# Side-chain swaps in a minibinder against a DUF4178 domain-containing protein

The target was a bacterial DUF4178 domain-containing protein.

Target sequence: MGTIRLQVIDDSISSDWWKKLVGRFVCIGDELEIRCWKEEVLEIQQASRYGTPSEDGLEVSVKGTVTDALLTELLTEAPADNGEFRKMTKYFSIFIKGKNMHFYSEHYGTELYITGASSDDISFFSKTIAPYEKQLSVCIDQSN

Starting minibinder: NSEEMDKKLKKKILDLNWEVGVKASKKPGVSEREYYFIKSKINKLKTLEEKVKGYKELVEELDQ

A model of the two together, with the target as the first chain:
Amino acid sequence: MGTIRLQVIDDSISSDWWKKLVGRFVCIGDELEIRCWKEEVLEIQQASRYGTPSEDGLEVSVKGTVTDALLTELLTEAPADNGEFRKMTKYFSIFIKGKNMHFYSEHYGTELYITGASSDDISFFSKTIAPYEKQLSVCIDQSN
Amino acid sequence: NSEEMDKKLKKKILDLNWEVGVKASKKPGVSEREYYFIKSKINKLKTLEEKVKGYKELVEELDQ
């Protein structure tokens, strides 16, 4: 089982790698939390289709379950880029909890924390991000 | 060699950024969104050494 930490370090990166990782690691039926800033009204409205919103300080937390509709949105969205910073997804935070595997996407997908990854998952991850090695910083910790 | 140094510097950025997240989560009422804008500015710096310095300064700011 392994733990993966990833950070985007170059704003020129595309979102293709993020979508491939979502398609691999995020499963229908997993526990879901999406977090948005309170000012992100459109994102909150969209996220609320997938769960129950509640306020938490400066953020809104939407808790639910991963559905096919959520996966379709994440895999097909074209995140806005207003020229200030790069986003992989419109959602500030996406937390997915499977039985033994967690997939945490932070800061609009520019930071990932994945736990409980199998050896095959780590192989998939490494192959997926290899074309982007100059634009990503990655640490993989494995234990048997 | 230059590739090994780059790997070391990228690892340091990753570790410093992790520390930023831990420290920011302990400060109620502080928006991590503000640190995302600062990180975006750091990520536009031209060298890995400059990025490391930027993340170190951000960690130090969060210690205040």

All structures here were computed predictions, and every outcome was calculated from the modelled interface rather than measured.

## S40I

The swap S40I, in the binder's second helix, was predicted to improve binding. Ser40 had hydrogen-bonded to the target's Asp11 and the backbone of its Glu84, whereas isoleucine only grazed those residues. The contacts did not explain the gain. This variant became the running best.

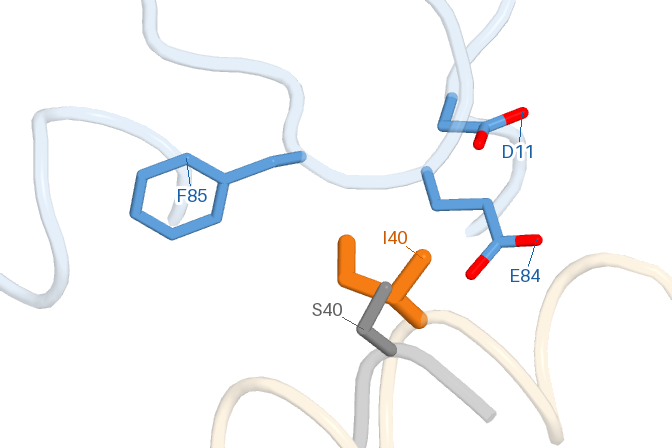
S40I beside target Asp11, Glu84 and Phe85, with the old side chain in gray, the new one in orange and target residues in blue. Throughout, dashed lines are the polar contacts of just the one model drawn; a bond that most other predictions lack is treated as absent in the text.

## I40R

With I40R at the same position, predicted affinity rose. Arginine formed a salt bridge with the target's Asp11, hydrogen-bonded to its Thr110 and Val8 backbone, and lay against its Phe85 and Thr110. A long, positive side chain probably suited this acidic site because it reached polar partners that isoleucine could not use. Arg40 was carried forward.

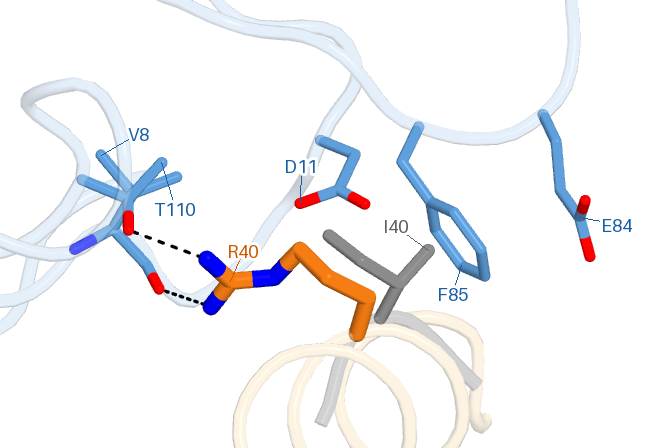
I40R among target Val8, Asp11, Phe85 and Thr110.

## R33L

R33L, earlier in the second helix, left predicted affinity essentially unchanged. Leucine kept the contact with the target's Trp37 but gave up arginine's salt bridge to its Glu39. That bridge apparently added little, as is common for charge pairs exposed to water. The running best kept Arg33.

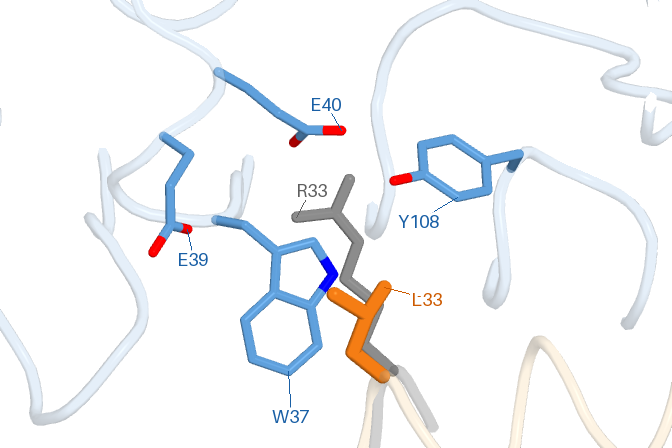
R33L near target Trp37, Glu39, Glu40 and Tyr108.

## R40Y

The second-helix swap R40Y was computed to be unfavorable. Tyrosine rested against the target's Asp11, Glu84 and Phe85 and hydrogen-bonded to the Glu84 backbone, but the salt bridge and the bonds to target Val8 and Thr110 disappeared. A bulky neutral ring seemed a poor substitute for that polar network, and Arg40 stayed.

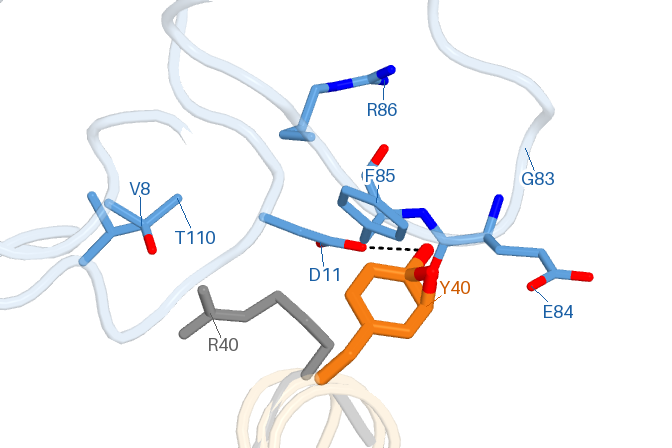
R40Y with target Val8, Asp11, Glu84, Phe85 and Thr110.

## N43Y

N43Y, one turn further along the second helix, was predicted to impair binding severely. Asn43 had hydrogen-bonded to the backbone of the target's Val8 while nestling against its Ile9. The variant could not be placed reliably on the target, so tyrosine's contacts were unknown. The ring may have been too large for a site so near the target's main chain. The swap was dropped.

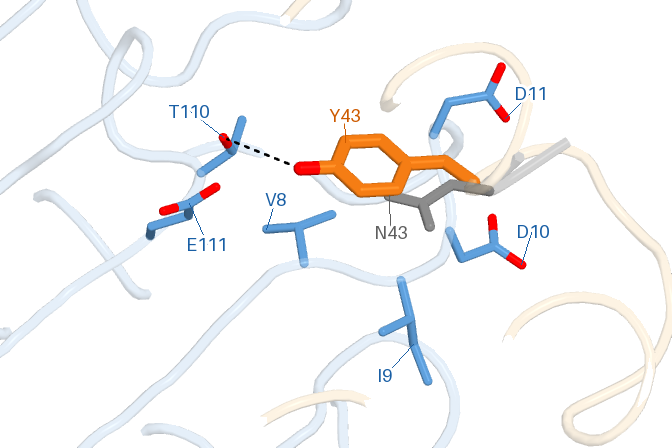
N43Y and target Val8, Ile9, Asp10 and Asp11.

## I13P

After I13P, in the first helix, predicted affinity fell sharply. Ile13 had only brushed the target's Gln7 and Ile9, yet the variant had no dependable binding pose. Proline lacks the backbone amide hydrogen that helical bonding requires, so the likely cause was distortion of a helix that carried other interface residues. Ile13 was retained.

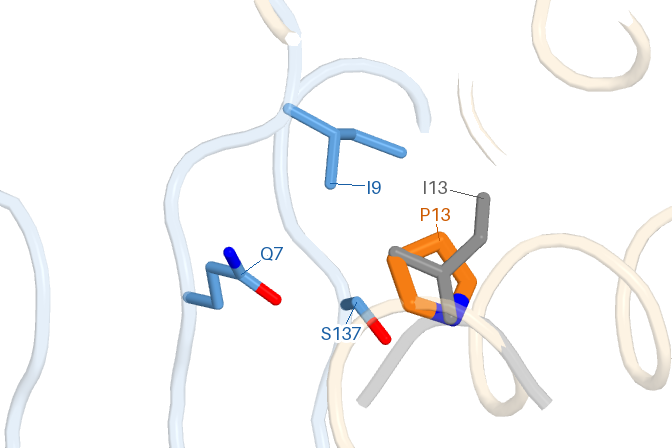
I13P near target Gln7, Ile9 and Ser137.

## K10W and R33V

Pairing K10W in the first helix with R33V in the second made the modelled interface deteriorate greatly. Lys10 had hydrogen-bonded to the target backbone at Glu133 and Leu136 and, through its own backbone, to target Ser137. Tryptophan kept only the contact with target Ile9. Val33 touched the target's Trp37, Glu59 and Phe92 without the bridge to its Glu39, and the binder shifted.

Since leucine had been tolerated at position 33, losing Lys10 was the likelier cause, although neither swap was tested alone. Both were discarded.

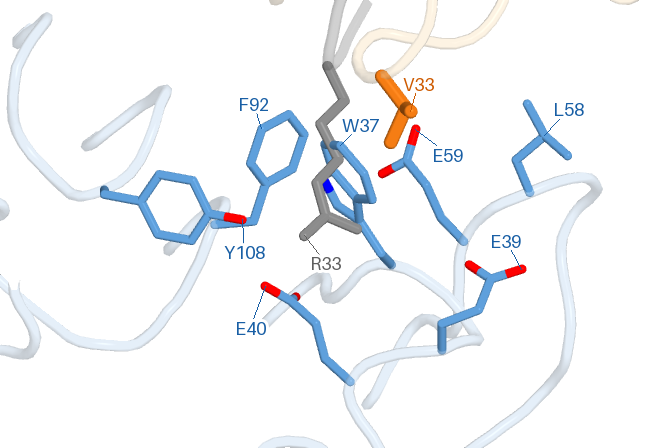
R33V with target Trp37, Glu39, Glu59 and Phe92.

## W18M and F37V

W18M in the first helix and F37V in the second were together computed to be unfavorable. Trp18 had leaned on the target's Arg5 and Tyr113, while methionine reached only Arg5. Val37 still touched target Phe85, as phenylalanine had. Each swap removed a broad aromatic surface, so either could have contributed. The running best was unchanged.

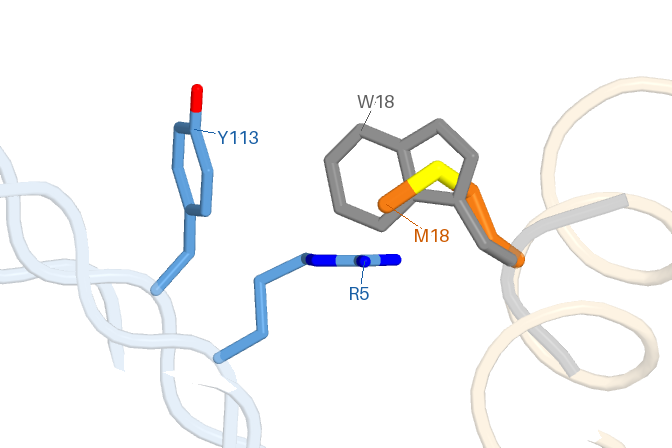
W18M beside target Arg5 and Tyr113.

## K39R

K39R, in the second helix, was computed to be roughly neutral. Lys39 had lain against the target's His107 and formed a salt bridge with its Glu111, whereas arginine scarcely met either. Nearby, binder Arg40 traded target Thr110 for a hydrogen bond to the backbone of target Arg86, which may have offset some of the loss. Lys39 stayed.

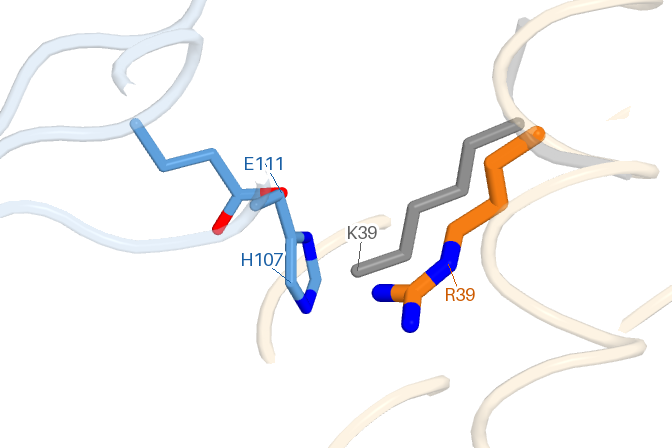
K39R next to target His107 and Glu111.

## D15Y

Predicted affinity fell steeply with D15Y, in the first helix. Asp15 had formed a salt bridge with the target's Arg5. In the variant the binder sat in a different pose, with tyrosine against target Phe85. The charge pair probably helped to position the helix, especially as the binder's positive Lys11 also lay near Arg5. The swap was not kept.

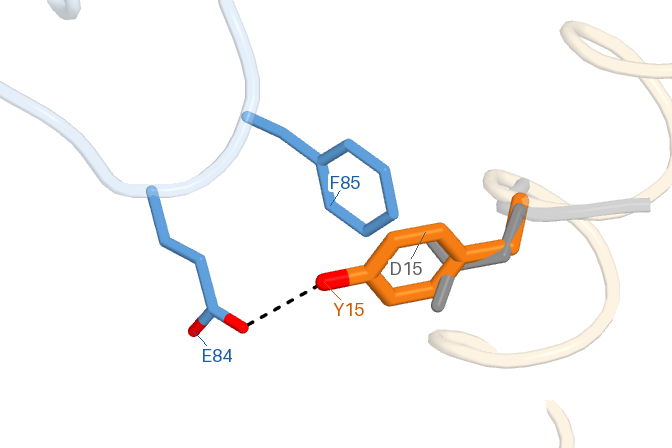
D15Y with target Glu84 and Phe85, the old binder overlaid on the new pose.

## W18H and V30I

The variant combining W18H in the first helix with V30I in a loop was predicted to impair binding. Histidine lost tryptophan's contact with the target's Tyr113 and only skimmed its Arg5. Neither valine nor isoleucine at position 30 engaged the target consistently. This pointed toward the smaller ring at position 18, though an effect on the loop could not be excluded. Neither swap went forward.

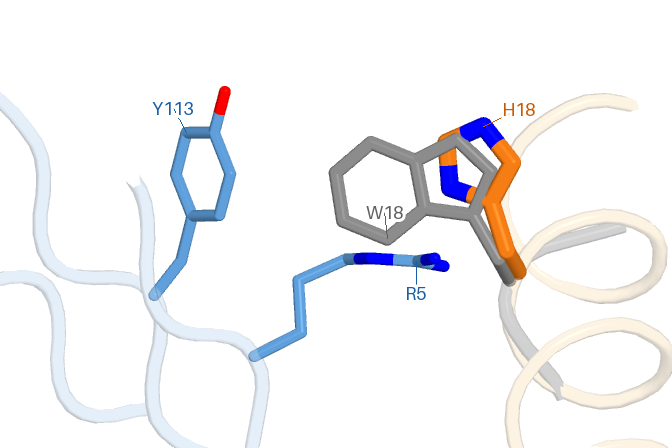
W18H beside target Arg5 and Tyr113.

## K44W

K44W, in the second helix, was computed to be strongly unfavorable. Lys44 had hydrogen-bonded to the backbone of the target's Glu84 and rested on its Phe85. No trustworthy pose emerged with tryptophan. A rigid ring may have fitted poorly where a flexible, positive chain had met an acidic target loop. Lys44 remained.

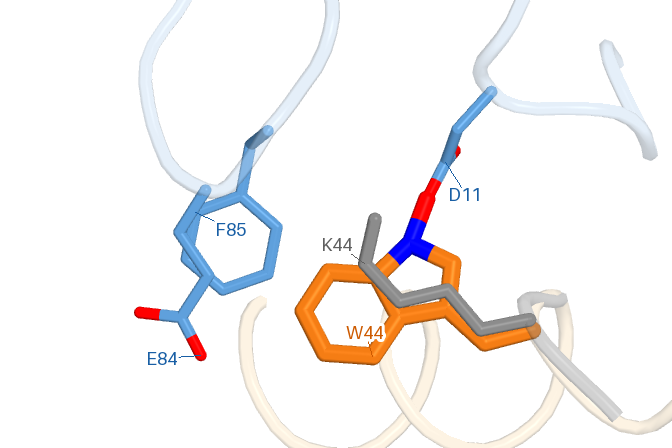
K44W near target Asp11, Glu84 and Phe85.

## L14T and F37E

With L14T in the first helix and F37E in the second, predicted affinity fell drastically. Leu14 had sat against the target's Arg5, Val138 and Cys139, and Phe37 against its Phe85. The variant's placement was too uncertain to reveal new contacts. Both swaps put polar groups in place of hydrophobic packing, a plausible cause, but their shares could not be separated. Both were rejected.

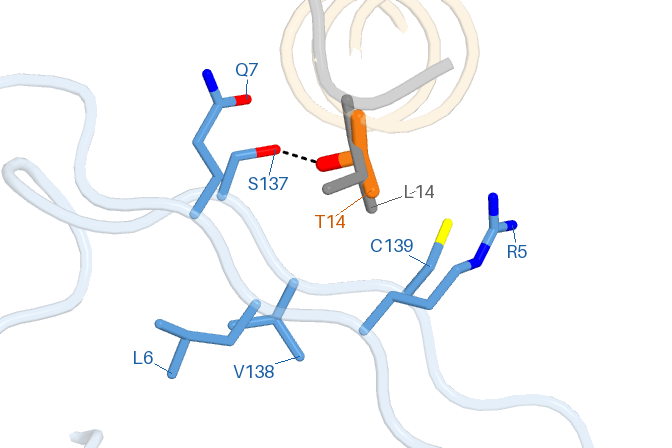
L14T among target Arg5, Ser137, Val138 and Cys139.

## E32D

The modelled interface improved with E32D, in the second helix. Aspartate, one methylene shorter than glutamate, preserved the contact with the target's Trp37 and the hydrogen bond to its His107. Elsewhere, binder Ser31 met target Trp37, binder Arg33 gained a salt bridge to target Glu40, and binder Asn43 bonded to target Asp11. The shorter chain perhaps let the helix settle more snugly. Asp32 joined the running best.

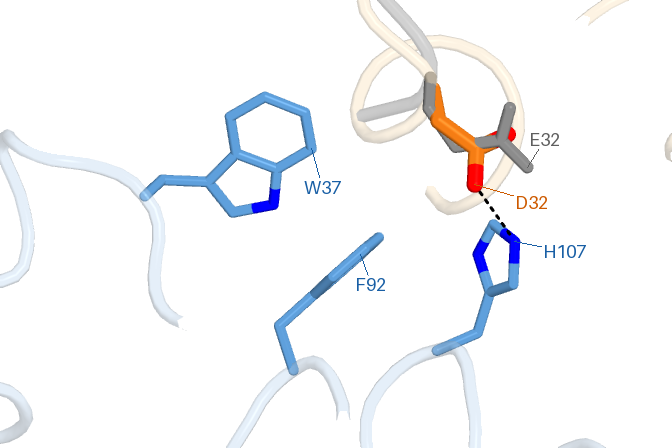
E32D with target Trp37, Phe92 and His107.

## K51R

K51R, in the third helix, was predicted to impair binding greatly. Lys51 had donated a hydrogen bond to the backbone of the target's Ile9, and the arginine variant gave no reliable complex. Because the charge was conserved, the size or bonding geometry of arginine's tip may have been responsible. The running best kept lysine.

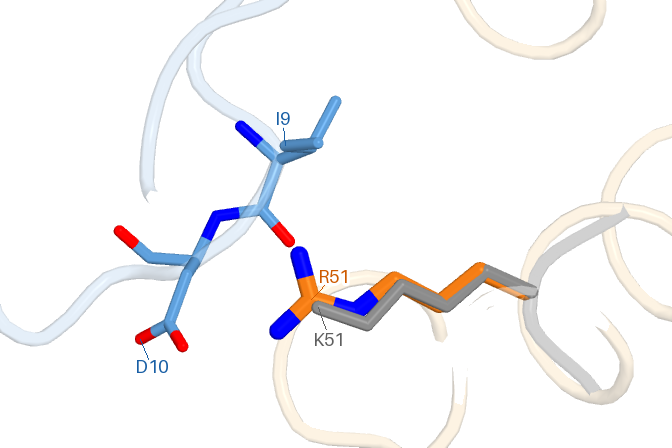
K51R near target Ile9 and Asp10, the variant overlaid on the earlier design's pose.

## G21N and Y35M

G21N in the first helix and Y35M in the second were jointly computed to be favorable. Gly21 had made no lasting contact, whereas asparagine hydrogen-bonded to the target's Glu111 and Tyr113. Met35, like tyrosine before it, only grazed target His107. Binder Asp32 and Lys39 now pressed against His107, while binder Trp18, Ser31 and Arg33 lost their respective contacts with target Arg5, Trp37 and Glu40.

The new hydrogen bonds offered a plausible explanation, but no variant isolated either swap. Both were carried forward.

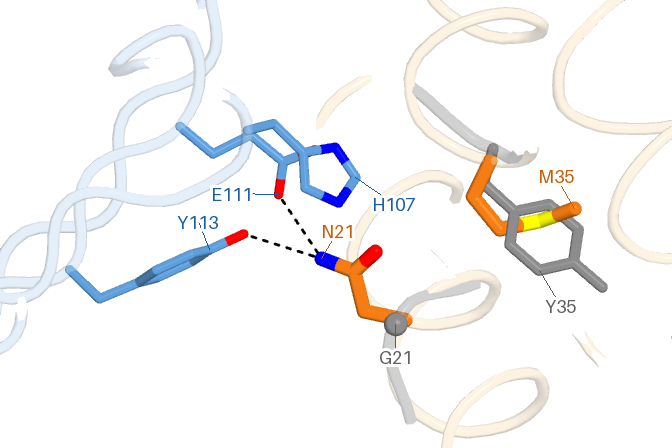
G21N and Y35M with target His107, Glu111 and Tyr113.

## The overall best: G21N, E32D, Y35M and S40R

The best design combined G21N, E32D, Y35M and S40R, the last reached by way of isoleucine. Its predicted binding was far better than that of the starting minibinder, and its interface was modelled with confidence.

Final sequence: NSEEMDKKLKKKILDLNWEVNVKASKKPGVSDREMYFIKRKINKLKTLEEKVKGYKELVEELDQ

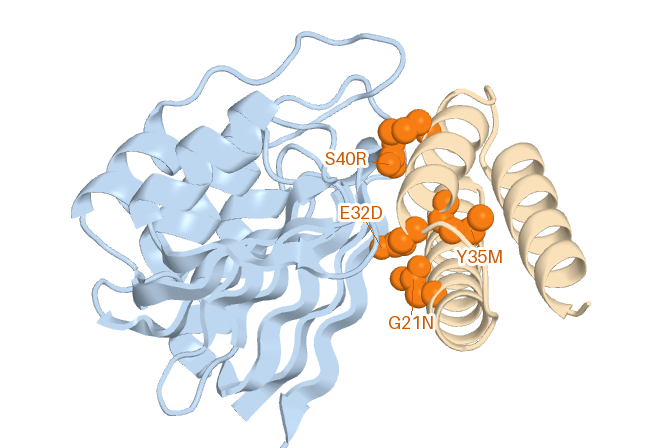
The whole final complex, with the target in pale blue, the binder in pale orange and side chains that differ from the start as orange spheres.

## What the predictions favored

Along the binder's first helix, the predictions favored Lys10 bonding to the target's backbone, hydrophobic Leu14 against its strands, and acidic Asp15 opposite its Arg5. A large aromatic at position 18 covered target Tyr113, while the amides of Asn17 and Asn21 together served target Gln7, Glu111 and Tyr113. Positions 10, 14, 18 and 21 were changed only in pairs and position 17 never, so those preferences were tentative.

In the second helix, the clearest preference was for arginine at position 40, reaching target Asp11 and Thr110. The models also favored a short acid at 32 beside target His107, a small amide at 43, and lysine at 44 and at third-helix position 51. The binder's aromatic Tyr36 and Phe37 covered target Phe85. Positions 33 and 39 were more forgiving, accepting leucine and arginine respectively.

The changes to avoid, according to the predictions, were bulky rings in place of the polar residues at 15, 43 and 44, and probably 10, along with proline inside the first helix. Shrinking the side chains at 14, 18 and 37, or making them polar, also looked risky. Even a conservative swap needed care, since arginine could not stand in for the lysine at 51 that bonded to the target's backbone.